Side-chain swaps in a minibinder against a cytochrome b5 heme-binding domain

The target is a cytochrome b5 heme-binding domain-containing protein from Symbiodiniaceae: MGWFQRARESLFSVTGISTVCLFAASWFLATDLIRDYLAAKRASARRALEDQMRVQPRVWSAHELAPFDGSDPSKPILIGVDGEVFNVWRGRDFYGSNGPYGMFAGKDATRYFAKQVVTLEEDDGKDLTEEEKDNMKSWKEFLRYKYDFAGTLA

The starting design is a 66-residue minibinder: MSLKERVLAKLAELAEEAYANGNKVSGKDAFELFRMAQELEDEEGYGPENFTPEELDAIYLVAKAQ

Predicted structure:
């Protein structure tokens, strides 16, 4: 009689632990699958927005960039750097109206990137130094890698 | 170390620079952070937006500290 109760308690304890472990494993698997599914849905929605924001490459004047300054959330965000225009909408956390670098949007931002400054109030407009040209070209290469090409500046 | 952890470490470094230099950081250092922060979005691919409002505020403060 006593060995039967101890055996039953031992089997119940092992069964209880095994059941908890199976629930935990199933829960981790289910949450992983749900997380992956939701991440894929978010990525699909993001790609759809990116498609809506796509711009055909063309020749732009600096004036024509002005509407694309991030003020209209239905429009792409365009910046000019070293004679090229980039669609930086994917970086809207930075280049959007409330972003820390929103002053670059909708304009020729070449001198901001060359001088690595957020204001041109003290800029004298003189020719860029070799270092400033190197900065500008390095930034253009990064923007071309990171963002979509949208054309050239006239 | 993840790209986000590198970005946050850089923010901490620039906060110390700003404290030591009268709330100023060099434009070079601020733009390095700016480039690093933009790279983060590609690594996460399927994730949510890469920065909390507090993290964006810190990046904004670095931009203003130039």
């Amino acid at each position: 009689m006593g060995w039967f109760q101890r055996a039953r308690e031992s089997l119940f304890s092992v069964t209880g632990i095994s059941t908890v472990c199976l629930f935990a494993a199933s829960w981790f698997l289910a949450t992983d699958l749900i997380r992956d599914y939701l991440a894929a849905k978010r990525a699909s929605a993001r790609r759809a927005l990116e498609d809506q924001m796509r711009v055909q490459p063309r020749v732009w004047s600096a004036h024509e960039l002005a509407p694309f300054d991030g003020s209209d959330p239905s429009k792409p965000i365009l910046i000019g750097v070293d004679g090229e225009v980039f669609n930086v909408w994917r970086g809207r956390d930075f280049y959007g109206s409330n972003g820390p670098y929103g002053m670059f949007a909708g304009k020729d931002a070449t001198r901001y990137f060359a001088k690595q400054v957020v204001t041109l109030e003290e800029d004298d407009g003189k020719d860029l130094t070799e270092e400033e040209k190197d900065n500008m070209k390095s930034w253009k290469e990064f923007l071309r890698y990171k963002y979509d090409f949208a054309g050239t500046l006239a | 170390m993840s790209l986000k952890e590198r970005v946050l470490a850089k923010l901490a470094e620039l906060a110390e620079e700003a404290y030591a230099n009268g709330n100023k950081v060099s434009g070079k250092d601020a733009f390095e952070l700016f480039r690093m922060a933009q790279e983060l979005e590609d690594e996460e691919g399927y994730g949510p937006e890469n920065f909390t409002p507090e993290e964006l505020d810190a990046i904004y403060l670095v931009a203003k500290a130039q």

The site on the target is rich in aromatic residues. Its helices supply Phe94, Tyr95, Phe104, Phe113, Trp139 and Phe142, along with the polar Asp93, Ser138 and Lys146, and its loops add Pro100, Tyr101, Val117, Val118 and Tyr147. The binder lays its second helix across this surface, with further contacts from the following loop and third helix.

All structures and binding changes here are computed by a model that scores predicted interfaces, and none is measured. Each mutant carries one swap in the binder and is compared with the baseline, the best design up to that point.

1. Q38F is expected to hurt binding badly. Gln38, in the binder's second helix, lies against the target's Phe94, Tyr95, Phe142 and Tyr147, and hydrogen-bonds to both tyrosines and, through a backbone contact, to Lys146. With phenylalanine, the model cannot place the binder reliably. Aromatic as the surroundings are, they probably need a polar partner for the tyrosine hydroxyls and may lack room for a ring.

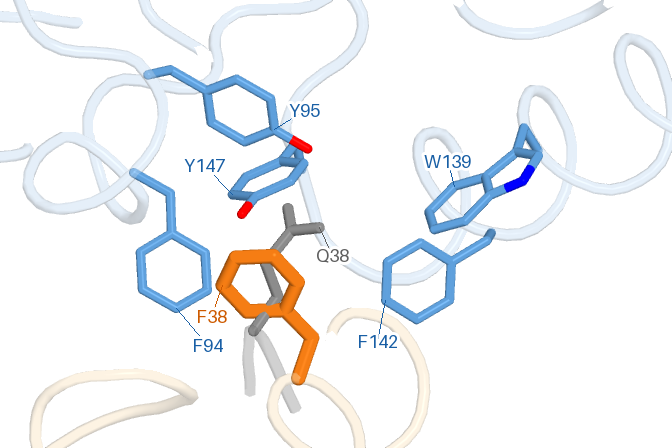
The Q38F swap, with the old side chain in gray, the new one in orange, and the target's Phe94, Tyr95, Trp139, Phe142 and Tyr147 in blue. Dashes in these pictures mark polar contacts in a single prediction; a bond that most other predictions lack is treated as absent in the text.

2. With F34M, predicted affinity is lower. One turn earlier on that helix, Phe34 nestles among the target's Phe94, Tyr95, Tyr101, Phe113 and Trp139. Methionine keeps Phe94 and Tyr101 and adds Pro100 but loses the rest, while the binder's Ile59 and Ala63 also lose their contacts. A flexible chain seems to fit this aromatic cluster less well than a flat ring.

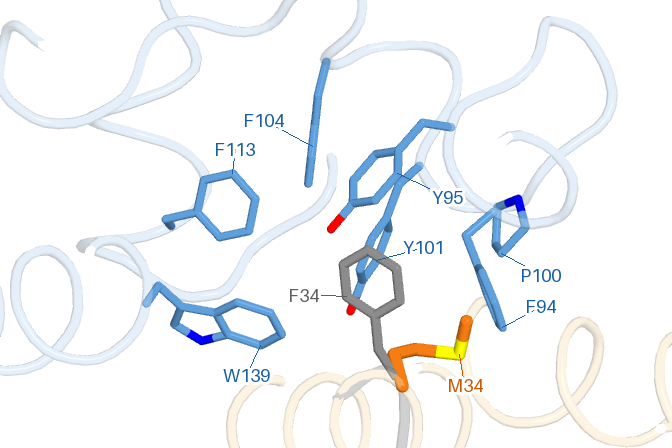
F34M among the target's Phe94, Tyr95, Pro100, Tyr101, Phe113 and Trp139.

3. Y46H leaves predicted affinity about the same. The binder's loop residue Tyr46 rests on the target's Ala39 and Ala43, away from the main site. Histidine only grazes the target's Arg46, and the binder's Leu56 picks up a contact with the target's Asp93. Either the tyrosine contributes little or the changes offset each other. The baseline keeps Tyr46.

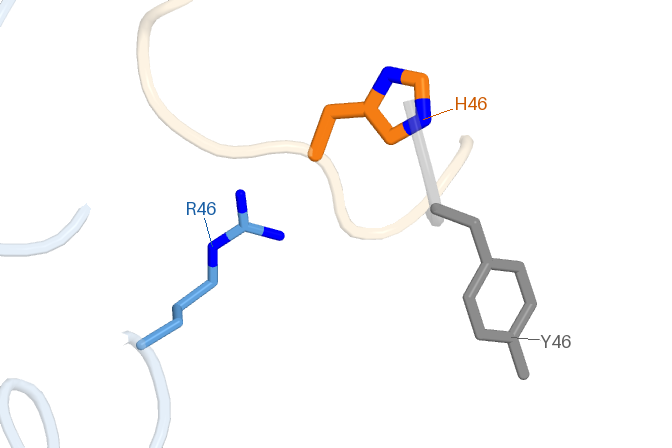
Y46H near the target's Arg46, with the old binder laid onto the new pose.

4. R35N is predicted to destabilize the complex severely. Arg35, in the binder's second helix, stretches along the target's Trp139 and Phe142 and hydrogen-bonds to Ser138. The mutant yields no trustworthy binding arrangement. Asparagine can form hydrogen bonds too, but it is probably too short to cover the rings and reach the serine.

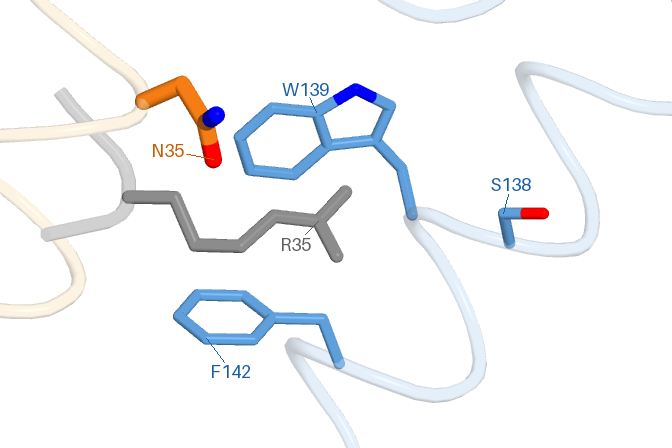
R35N beside the target's Ser138, Trp139 and Phe142.

5. D42M is neither superior nor inferior by the score. Asp42, late in the binder's second helix, lies against the target's Lys146 and forms a salt bridge with it. Methionine keeps the contact without the charge pairing. Salt bridges near solvent are often worth little, and packing along the lysine may serve equally well. The swap is not kept.

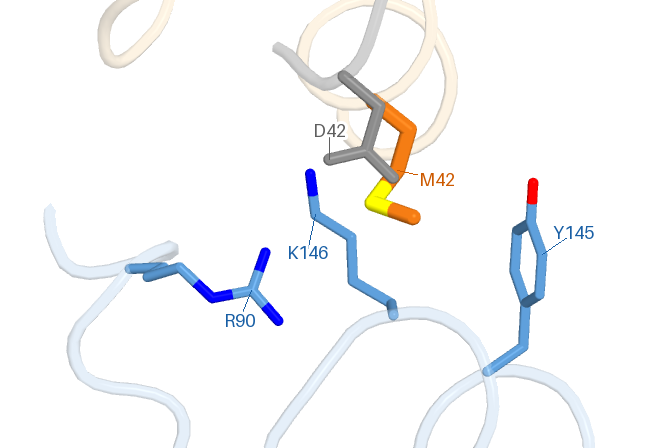
D42M with the target's Arg90, Tyr145 and Lys146.

6. A37M is expected to help. Alanine and methionine at this second-helix position both touch the target's Phe94, but the longer side chain can plausibly cover more of the ring. Elsewhere, the binder's Tyr60 gains a hydrogen bond to the backbone of the target's Asn98, while Phe34 loses the target's Phe113 and Ile59 loses Phe94, so the benefit may not be purely local. This mutant becomes the baseline.

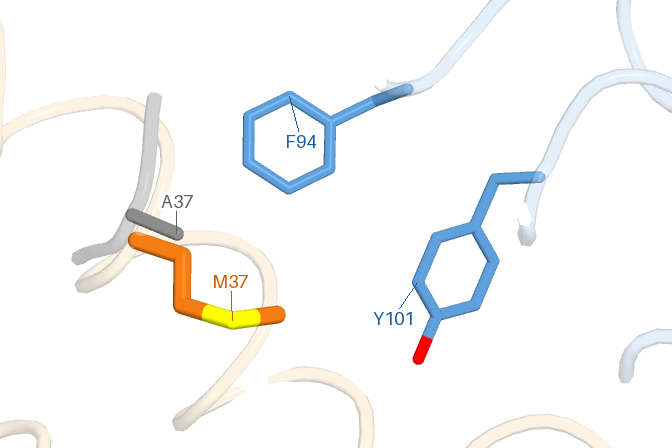
A37M next to the target's Phe94 and Tyr101.

7. Predicted affinity is essentially unchanged by A9K. The position lies in the binder's first helix, where neither alanine nor lysine makes lasting contact with the target. The added charge has no evident partner across the interface, and the baseline retains Ala9.

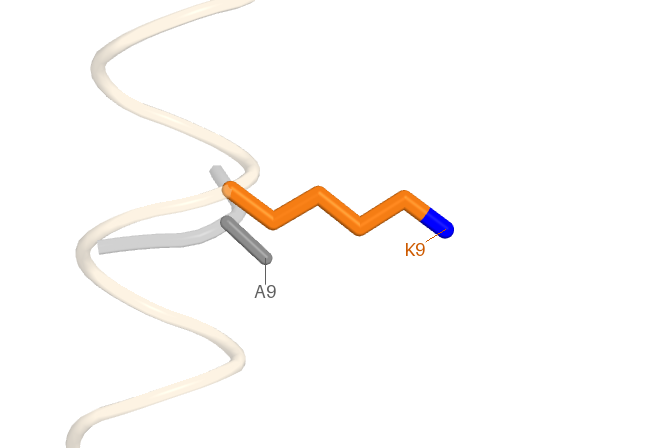
A9K, with no target residue near enough to be drawn.

8. F34R is far inferior by the score. In the current baseline, the binder's Phe34 is surrounded by the target's Phe94, Tyr95, Tyr101, Phe104 and Trp139. With arginine, no dependable complex is modelled. Burying a charge among these rings is likely to be costly, and together with F34M the result suggests a preference for a rigid, nonpolar side chain.

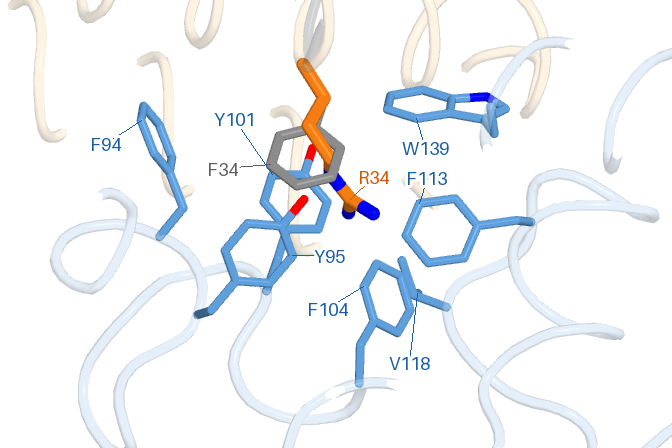
F34R laid onto the earlier design's pose, amid the target's Phe94, Tyr95, Tyr101, Phe104 and Trp139.

9. E44D is expected to make no real difference. The swap shortens an acidic side chain at the end of the binder's second helix while preserving its charge. Neither version engages the target consistently, so Glu44 stays.

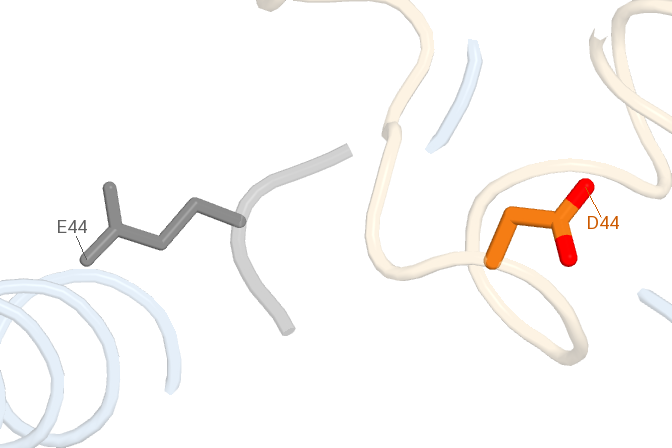
E44D, with the old binder laid onto the new pose and no target residue within drawing range.

10. For R35F, predicted affinity is much lower. Phenylalanine still touches the target's Trp139 and Phe142, as arginine does, but cannot hydrogen-bond to Ser138. The binder's Glu39, Tyr60 and Ala63 also lose contacts, although its Pro48 gains one with the target's Asp93. Covering the rings is apparently insufficient without a polar tip that reaches the serine.

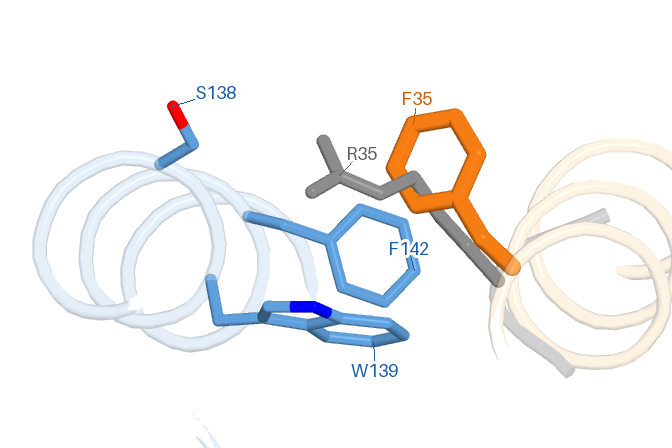
R35F against the target's Ser138, Trp139 and Phe142.

11. A30L is predicted to destabilize the complex greatly. Ala30, early in the binder's second helix, only brushes the target's Tyr101, and the leucine mutant cannot be positioned with confidence. So faint a contact does not explain the loss. One possibility is that the bulkier side chain crowds the interface or the binder's own fold.

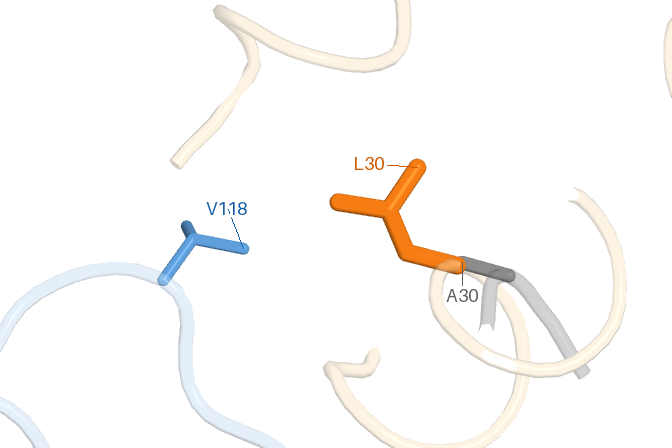
A30L near the target's Val118.

12. F31V is expected to hurt a great deal. The binder's Phe31, also in the second helix, fills a pocket formed by the target's Phe104, Phe113, Gln116, Val117 and Trp139. Valine leaves the binding geometry unresolved. It is hydrophobic but probably too short to fill the pocket, and its branched shape is also less suited to a helix.

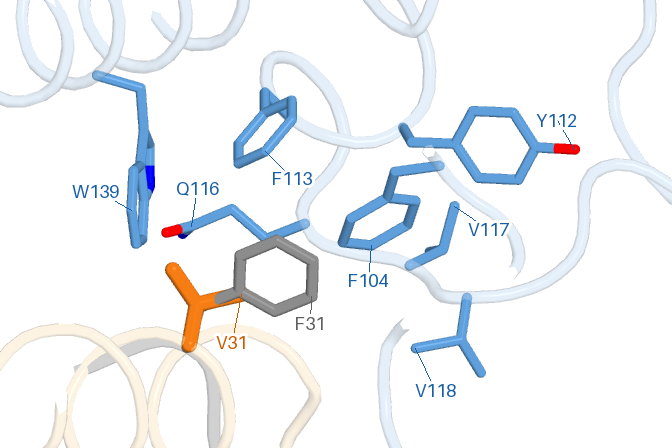
F31V laid onto the earlier design's pose, among the target's Phe104, Phe113, Gln116, Val117 and Trp139.

13. By the score, R35M is much inferior. Methionine retains the target's Trp139 but gives up Phe142 and the hydrogen bond to Ser138. The binder shifts: its Gly27, Ala30 and Phe31 meet the target's Val118, while its Phe34 and Gln38 leave Phe94 and Gln38 loses its bond to Tyr95. Asparagine, phenylalanine and methionine all fare poorly here, which suggests that arginine's length and charged, hydrogen-bonding tip matter together.

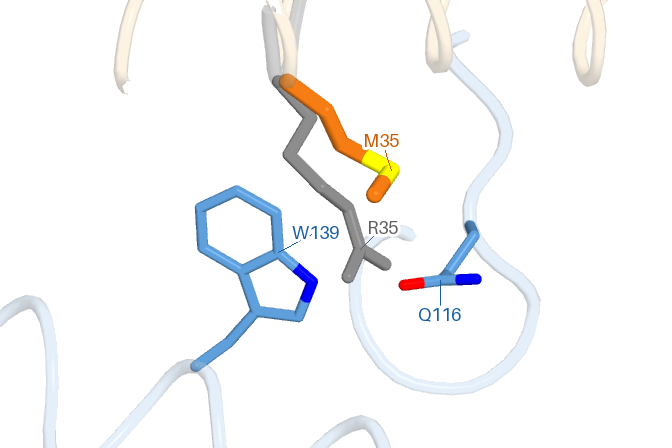
R35M with the target's Gln116 and Trp139, the old binder laid onto the new pose.

14. Predicted affinity is higher with E39I. Both side chains reach from the binder's second helix to the target's Phe142, but isoleucine offers the ring a nonpolar surface in place of a carboxylate, which likely suits it better. Other contacts rearrange. The binder's Phe31 gains the target's Tyr101, Gln38 packs against Lys146, and Phe34 trades Tyr95 and Trp139 for Pro100. The binder's Tyr60 loses its hydrogen bond to Asn98. Ile39 joins Met37 in the baseline.

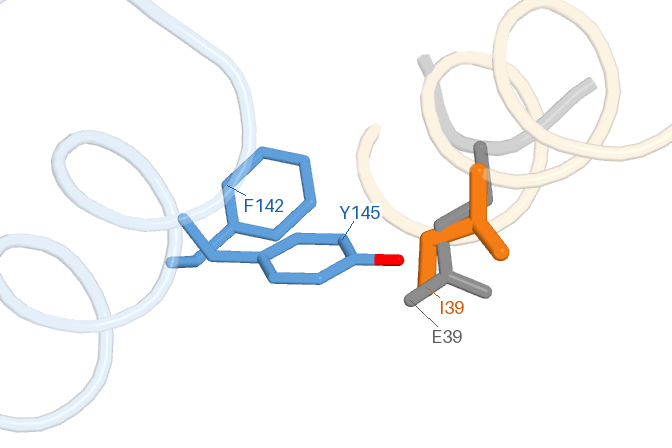
E39I beside the target's Phe142 and Tyr145.

15. P48F is predicted to stabilize the complex. Pro48, in the loop after the binder's second helix, hardly reaches the target's Asp93, whereas phenylalanine lies against both Asp93 and Phe94. The binder's Phe31 also gains the target's Val118. The added packing appears to outweigh a possible repulsion as the binder's Glu49 comes close to Asp93. This swap is carried forward too.

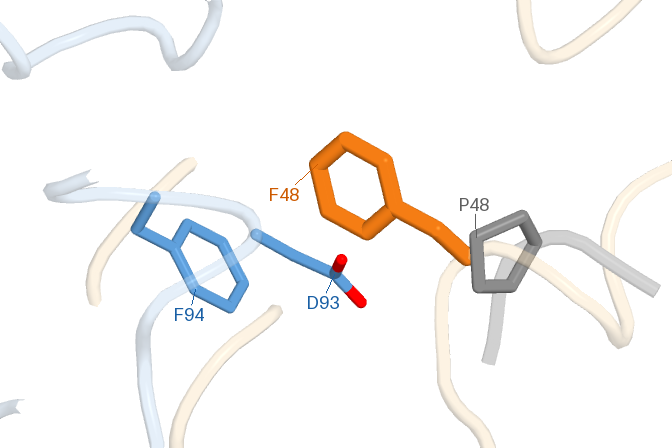
P48F with the target's Asp93 and Phe94.

16. Y60L is expected neither to help nor to hurt. By now Tyr60, in the binder's third helix, only skims the target's Asn98, and leucine makes no persistent contact. There seems to be little to lose at this position, and the baseline keeps tyrosine.

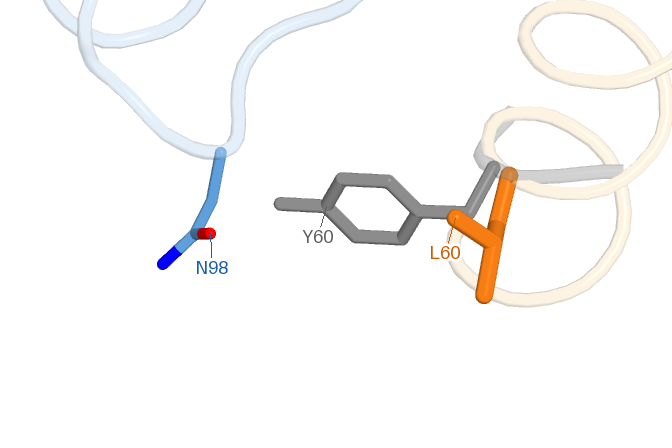
Y60L near the target's Asn98.

The best design combines A37M, E39I and P48F, and its predicted affinity is far higher than that of the starting design, with a confidently modelled interface.

Its sequence is: MSLKERVLAKLAELAEEAYANGNKVSGKDAFELFRMMQILEDEEGYGFENFTPEELDAIYLVAKAQ

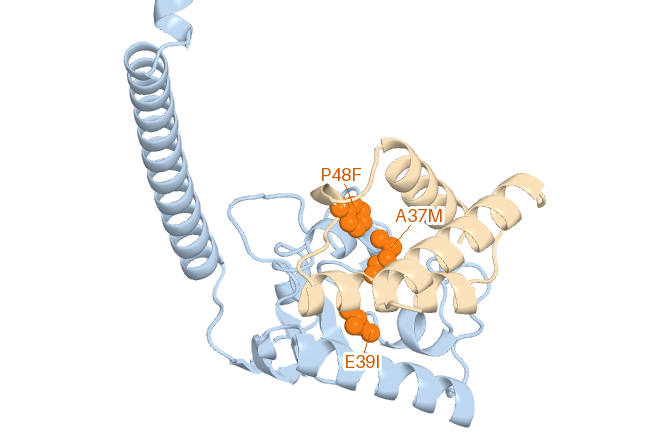
The whole final complex, with the target in pale blue, the binder in pale orange, and side chains that differ from the start as orange spheres.

For this target, the predictions favor a helix anchored at binder positions 31, 34, 35 and 38. Position 31 prefers a large ring in the pocket lined by the target's Phe104, Phe113 and Trp139, and position 34 a ring against Phe94, Pro100 and Tyr101. Position 35 calls for arginine, which spans Trp139 and Phe142 to reach Ser138, and position 38 for a polar side chain such as glutamine that can hydrogen-bond to Tyr95 and Tyr147.

Around these anchors, the predictions reward nonpolar cover for the target's rings: methionine at binder position 37 and phenylalanine at 48 on Phe94, and isoleucine at 39 on Phe142. Binder positions 9, 42, 44, 46 and 60 tolerate the swaps tried, without computed gain. The changes to avoid are adding bulk at 30, shrinking 31, putting a flexible or charged chain at 34, and exchanging the polar anchors at 35 and 38 for purely hydrophobic residues.